# Reading a minibinder interface, swap by swap

The target is an MD-2-related lipid-recognition domain-containing protein from Sophophora fruit flies.

Target sequence: MRTELFFIHFLVIIHLAKVVKPAVEFTNIICTSLDKTFSDFEYCYLKSINRTYKYFSLKVNLFKVPITSVKINLALYKRFNGYKPFLYNVTFDACKFLMNRKSQPVSLYFYEFFSSVSNMNHSCPYDHDLIMEKLTTDIINHRFTKILPFPDGDYMIKMHWFAYDINRAVFQIYFTKK

The binder is a helical miniprotein of 76 residues.

Starting sequence: DFDKRINLIFEMAKNLKGPFGELVEFLRENKDRLKEIAGEEGLNEIVAKFLELKAEGLEEEAKEFREEVKELIEEN

A model of the two together, with the target as the first chain:
């Protein structure tokens, strides 16, 4: 009788821990080429298997390789009466970053979300198409839920890609932290 | 690593201007002291409050909060 009550209580605690665990969930992805003679997205999509298992994948065709000059503007937005700049907006030299990743700790933080599921894992030059496959919420959740005291709500990461100082693409990832 | 994570937030916020820039710079300068006084959990709550105020654009509340943290430091 008491043992069954403790077991039921334990199962409820385990279930609640799963339900109330902070979670990041992808809600949208938008990929836009600004110069289709330089590069274009072969695909860019969010796949929803179920409410808790979503991933995104993308492929960028590069038409003018080798690429030796890349800058990225990375900006974080939070939704509060529209998406507004929240905390971070920085432009950095991606080729220099890839040679010395620890020199830019914020860039490294964001890079580590996708580096393990992509072929963007080496220094410049780039002479192959860019691929990222199945970036899952499980990969993201480990870094968000244990680490940063960000308020709950809707976020967007916006990346502008510059090759040879020309804006070639815009990449927008939308997610919710609960 | 807690310290790396808090320092990451300060690095993200380092170019903020106005009351939020003043608040985050004050928290950065006093991070170790605040951790000593309030522990890791307390410093995490202080940083979380800053992020909430920034997200809502509450500038006057950010000024008030900076003074509250200053008093906490001075009392300890």
């Amino acid at each position: 009788m008491r043992t069954e009550l403790f077991f039921i209580h334990f199962l409820v605690i385990i279930h609640l821990a799963k339900v109330v665990k902070p979670a990041v969930e992808f809600t949208n992805i938008i990929c836009t080429s600004l110069d289709k003679t330089f590069s274009d997205f072969e695909y860019c999509y969010l796949k929803s298997i179920n409410r808790t298992y979503k991933y995104f994948s993308l492929k960028v065709n590069l038409f003018k390789v080798p690429i030796t000059s890349v800058k990225i503007n990375l900006a974080l937005y939070k939704r509060f009466n529209g998406y507004k700049p929240f905390l971070y907006n920085v432009t950095f030299d991606a080729c220099k970053f890839l040679m010395n990743r620890k020199s830019q700790p914020v860039s490294l933080y964001f890079y580590e979300f996708f580096s393990s599921v992509s072929n963007m894992n080496h220094s410049c030059p780039y002479d192959h198409d860019l691929i990222m496959e199945k970036l899952t919420t499980d990969i993201i959740n480990h870094r968000f839920t244990k680490i940063l005291p960000f308020p709950d709500g809707d976020y967007m990461i916006k990346m502008h890609w510059f090759a040879y100082d020309i804006n070639r693409a815009v990449f927008q990832i939308y997610f919710t932290k609960k | 690593d807690f310290d790396k994570r808090i320092n990451l937030i300060f690095e993200m916020a380092k170019n903020l201007k106005g009351p939020f820039g003043e608040l985050v710079e004050f928290l950065r300068e006093n991070k170790d002291r605040l951790k000593e006084i309030a522990g890791e959990e307390g410093l995490n709550e202080i940083v979380a409050k800053f992020l909430e105020l920034k997200a809502e654009g509450l500038e006057e509340e950010a000024k008030e909060f900076r003074e509250e943290v200053k008093e906490l430091i001075e009392e300890n």

The target's site is largely hydrophobic. It draws on helical residues P105, V106, Y109 and F110, strand residues including K78 and Y88, and loop residues F80, F86, L87 and I147 through P151. The binder faces it with helices 1 and 3.

All structures and binding outcomes here are computational predictions, not experimental measurements. Each design alters the working design, the best so far, and is compared with it. Swapped residues are always the binder's, and the residues they touch are the target's.

## 1. I9R, E11W, A55N and E56N

In helix 1, I9 rests against L148 and P149, and E11 against V106. In helix 3, A55 meets K78 and F86, and E56 meets F80. What happens when all four change?

The design ranks far worse, and the model cannot place it reliably. Putting charged arginine against a hydrophobic loop is a plausible cause, though no swap is isolated.

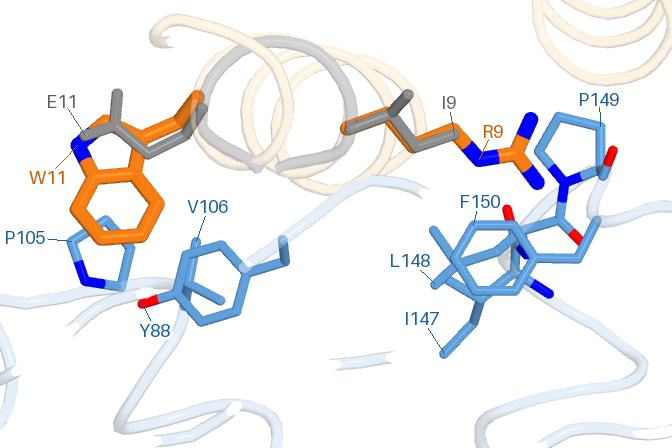
I9R and E11W overlaid on the earlier pose near target V106, L148 and P149, with old side chains gray, new ones orange and target residues blue. In every panel, a dashed line is a polar contact in that particular model; a bond that most other predictions lack is treated as absent in the text.

## 2. R5Y, I9L, L51F and K54R

R5 touches I147, and I9 touches L148 and P149. L51 sits among F86, L87, P149 and F150, while K54 hydrogen-bonds to the F86 backbone. How do these mostly conservative swaps fare?

Predicted binding is greatly reduced, with no dependable pose. Similar chemistry can come in a different shape, which may matter here.

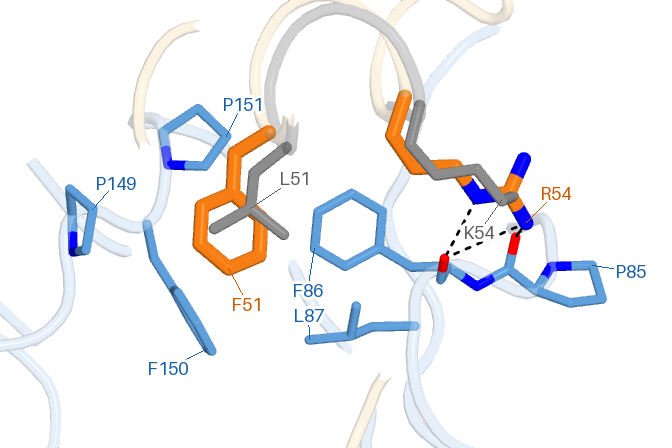
L51F and K54R beside target F86, L87, P149 and F150.

## 3. L8I, I9M, E11M and E52L

L8 lies against P105, V106, Y109 and L148, with I9 on L148 and P149 and E11 on V106. E52 only grazes P151. What does a set of hydrophobic replacements do?

This design is much less likely to bind, by the model, and its placement is uncertain. Extra hydrophobicity apparently does not guarantee a fit.

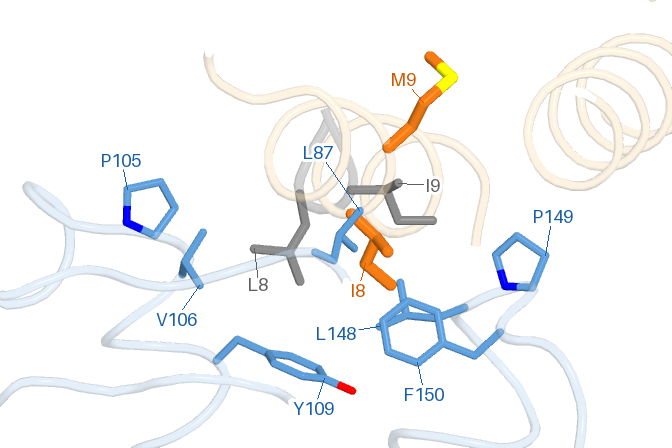
L8I and I9M overlaid on the earlier pose near target V106, Y109, L148 and P149.

## 4. K54Q

K54 in helix 3 leans on F86 and hydrogen-bonds to its backbone. What if a neutral amide replaces the charged amine?

The design ranks better and becomes the working design. Q54 stays against F86 but hydrogen-bonds to the backbone of L87, while binder A13 loses its contact with L87. Glutamine can both donate and accept hydrogen bonds, and it probably costs less than lysine to tuck against this hydrophobic stretch.

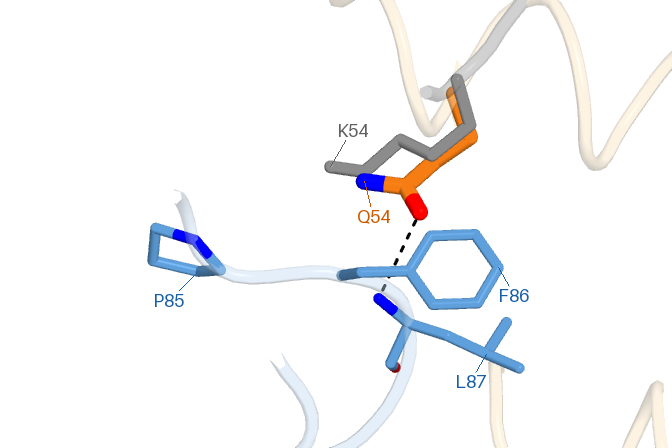
K54Q with target P85, F86 and L87.

## 5. R5S, A13E, A48Y and E56K

R5 contacts I147 and E56 contacts F80, while A13 and A48 just brush L87 and P149, respectively. What follows from changing size and charge around this rim?

Predicted binding falls sharply, and no trustworthy complex emerges. The alanines may occupy spaces too tight for their replacements, but the other swaps could equally be responsible.

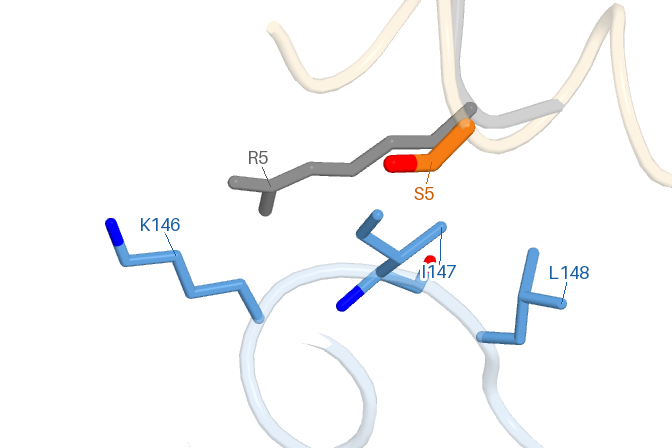
R5S overlaid on the earlier pose beside target K146, I147 and L148.

## 6. E11H, N44D, A48S and A55F

E11 touches V106, N44 and A48 skim P149, and A55 now rests on F86. How does the interface respond to two rings, an acid and a hydroxyl?

It ranks far worse, without a clear docking position. The large phenylalanine at 55 might crowd F86, although this design cannot establish that.

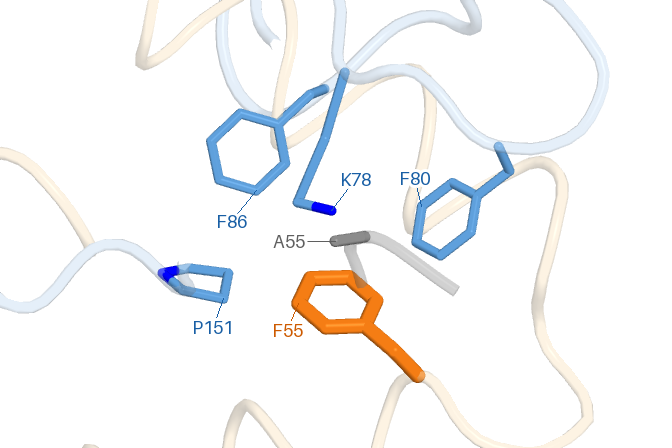
A55F overlaid on the earlier pose near target K78, F80, F86 and P151.

## 7. L51F

L51 bridges two target loops, with F86 and L87 on one side and P149 and F150 on the other. What does phenylalanine do there on its own?

The design is far less likely to bind, by the model. F51 keeps F86 and L87 but trades P149 and F150 for P151. Binder A13 regains L87, and I9 loses L148. The rigid ring seems unable to fill the junction as leucine does.

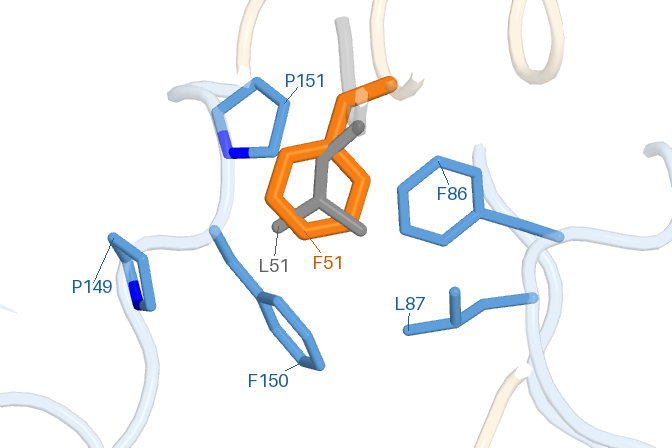
L51F among target F86, L87, P149, F150 and P151.

## 8. E52K, L58K, E74K and E75K

E52 grazes P151. L58 in a loop, and E74 and E75 in helix 4, have no lasting contact with the target. Do lysines at these positions matter?

Predicted binding is improved, and all four swaps join the working design. K52 still only grazes P151 and the other lysines make no stable contact, but binder N44 now settles against P149. The contacts do little to explain the gain. A less negative binder surface may help, and no single lysine can take the credit.

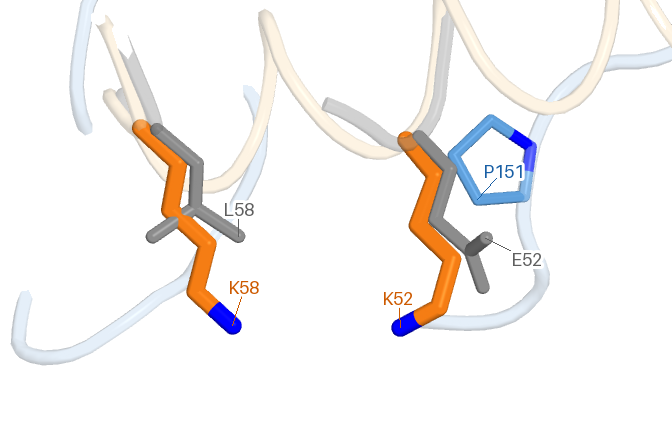
E52K and L58K, with target P151.

## 9. R5K

R5 in helix 1 now lies along I147 and hydrogen-bonds to its backbone. Is lysine interchangeable with it?

Predicted binding is essentially unchanged, and the working design keeps arginine. K5 leaves I147 for L148 and P149. Its new packing may offset the lost hydrogen bond, suggesting that either long, basic side chain suits this edge.

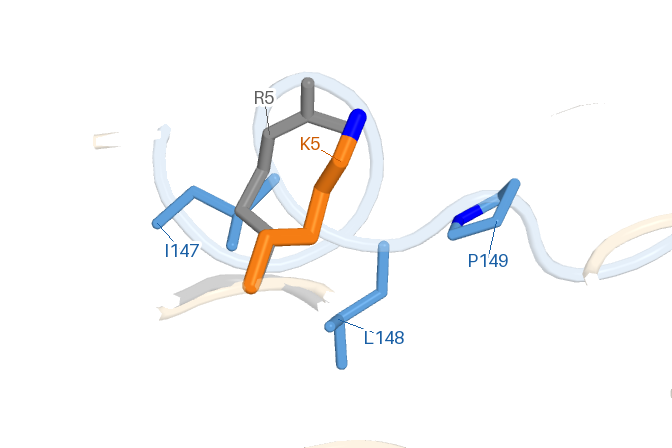
R5K beside target I147, L148 and P149.

## 10. M12R

M12 reaches from helix 1 into a cluster of L87, Y88, V106, Y109 and F110. Can another long, flexible side chain take its place?

The design ranks far worse, and the model finds no convincing pose. Arginine has the reach, but it would probably bury a charge among hydrophobic and aromatic residues.

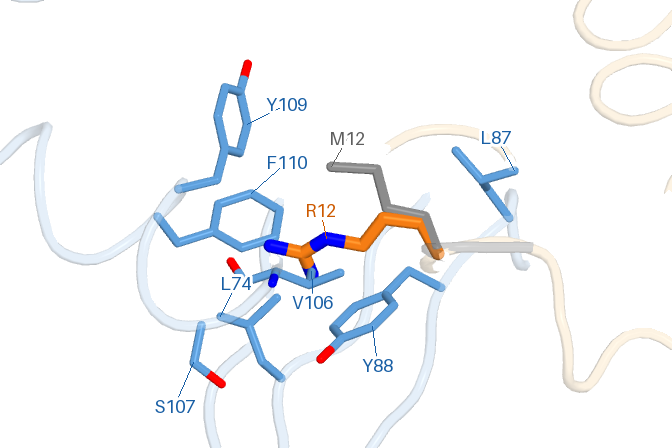
M12R overlaid on the earlier pose among target L87, Y88, V106, Y109 and F110.

## 11. I9N

I9 now nestles against L148, P149 and F150. What happens with a polar residue of roughly similar size?

Predicted binding is greatly reduced, and the pose becomes unreliable. Asparagine likely gives up hydrophobic packing and finds little to satisfy its amide. The earlier leucine and methionine here came with other swaps, so whether they could serve remains open.

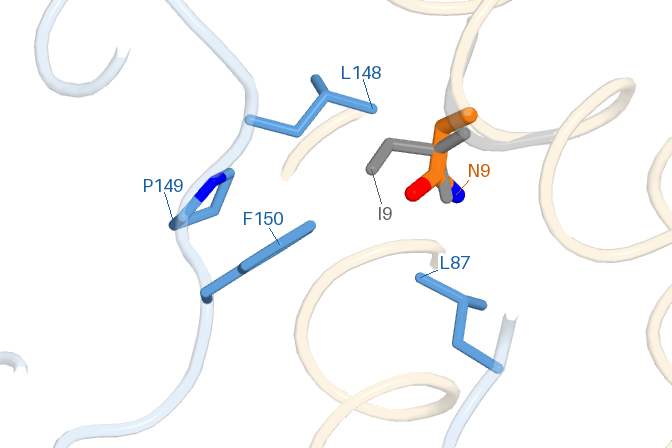
I9N near target L87, L148, P149 and F150.

## 12. L51F with the added lysines

L51 still touches F86, L87, P149 and F150. How does phenylalanine fare now that the working design carries a different surface charge?

Again it ranks far worse. F51 once more exchanges P149 and F150 for P151. This time binder A55 gains F80, and L16 loses L87. The repeated result points to a local mismatch in shape.

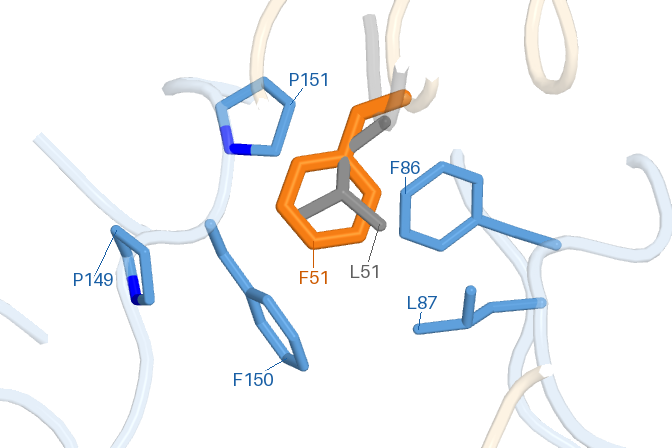
L51F with target F86, L87, P149, F150 and P151.

## 13. L16P

L16 lies in the loop after helix 1 and touches L87. Proline is common in loops, so what does it do in this one?

The design is much less likely to bind, by the model. P16 makes no lasting target contact, binder E11 loses V106, and Q54 loses both F86 and its hydrogen bond to L87. Proline probably removes a useful hydrophobic contact and constrains the backbone, disturbing both helices' placement.

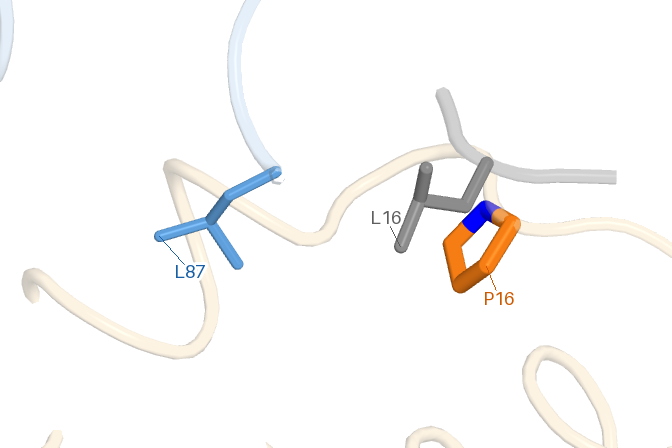
L16P with target L87.

## 14. E11N, M12I, N44R and E56K

E11 touches V106, M12 fills the cluster around Y109 and F110, N44 meets P149, and E56 meets F80. What if position 12 stays hydrophobic while the other three change too?

Predicted binding drops steeply, leaving no credible pose. Shorter, branched isoleucine may lack methionine's reach, but its effect cannot be separated from the rest.

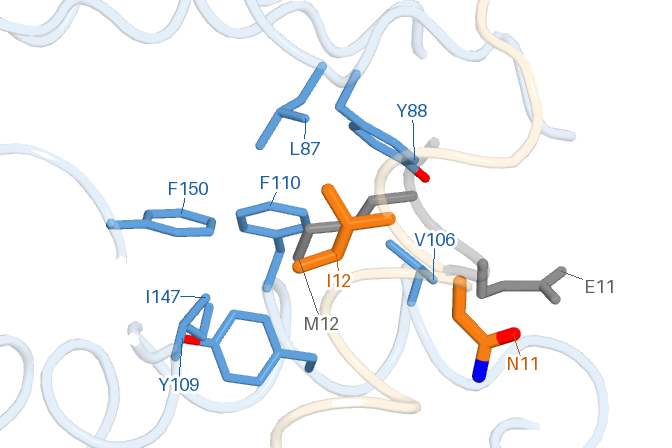
M12I and E11N near target L87, Y88, V106, Y109 and F110.

## 15. I6V, L51Y, A55S and V69I

I6 in helix 1 and V69 in helix 4 do not consistently touch the target. L51 spans the two loops, and A55 meets K78 and F86. What comes of adding hydroxyl-bearing side chains at the interface?

The design ranks far worse, and the binder shifts. Y51 touches L87, L148 and P149, and S55 moves to P151. Binder M12 loses L87, N44 loses P149, and E56 loses F80. Given the phenylalanine results, the ring at 51 is a reasonable suspect, though not an isolated one.

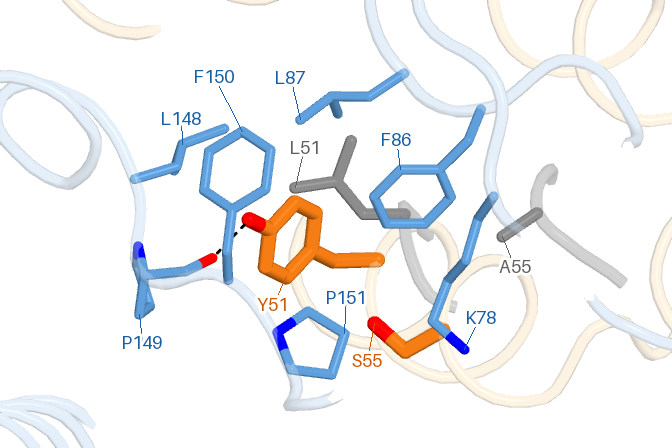
L51Y and A55S near target F86, L87, L148, P149 and P151.

## 16. A55L

A55 sits against K78 and F86. What does a larger aliphatic side chain make of that spot?

Predicted binding is greatly reduced. L55 keeps both neighbours, but binder R5 no longer lies against I147, nor Q54 against F86. The added bulk may prop the binder away from its other contacts.

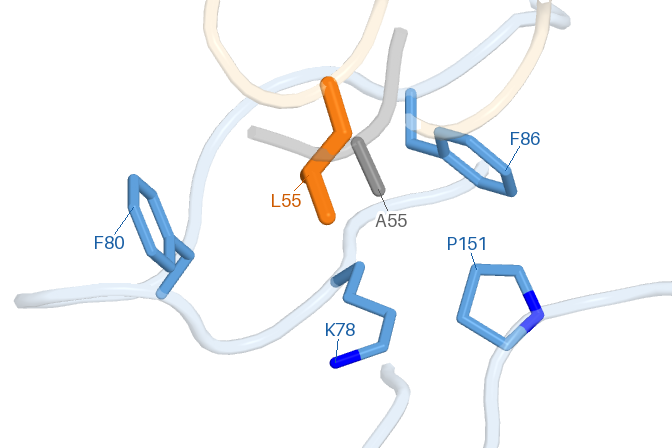
A55L near target K78, F80, F86 and P151.

## What this target wants

The best overall is design 8, carrying K54Q, E52K, L58K, E74K and E75K. It ranks far better than the start, and its interface is predicted with confidence.

Final sequence: DFDKRINLIFEMAKNLKGPFGELVEFLRENKDRLKEIAGEEGLNEIVAKFLKLQAEGKEEEAKEFREEVKELIKKN

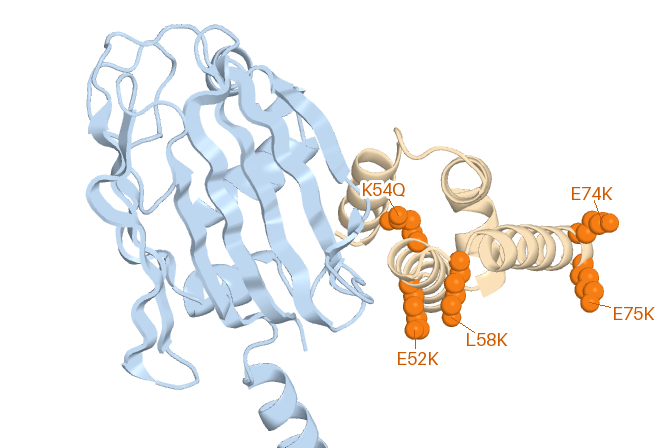
The final complex, with the target pale blue, the binder pale orange and side chains that differ from the start as orange spheres.

The predictions favor a closely fitted hydrophobic core. On the binder, that means flexible M12 in the target's Y88, Y109 and F110 cluster, nonpolar I9 against L148 through F150, and leucine at 51 between the two loops. L16 and F50 cover target L87, and L8 meets V106 and Y109, though F50 is never varied and L8 never alone.

Around that core, they favor glutamine at 54 for the backbone hydrogen bond to target L87, small alanine at 55, and arginine or lysine at 5. The outlying lysines help as a group. Binder E11, N44 and E56 complete the rim, with their individual needs unresolved.

They argue against a polar residue at 9, a charge at 12, proline at 16, an aromatic ring at 51 and added bulk at 55.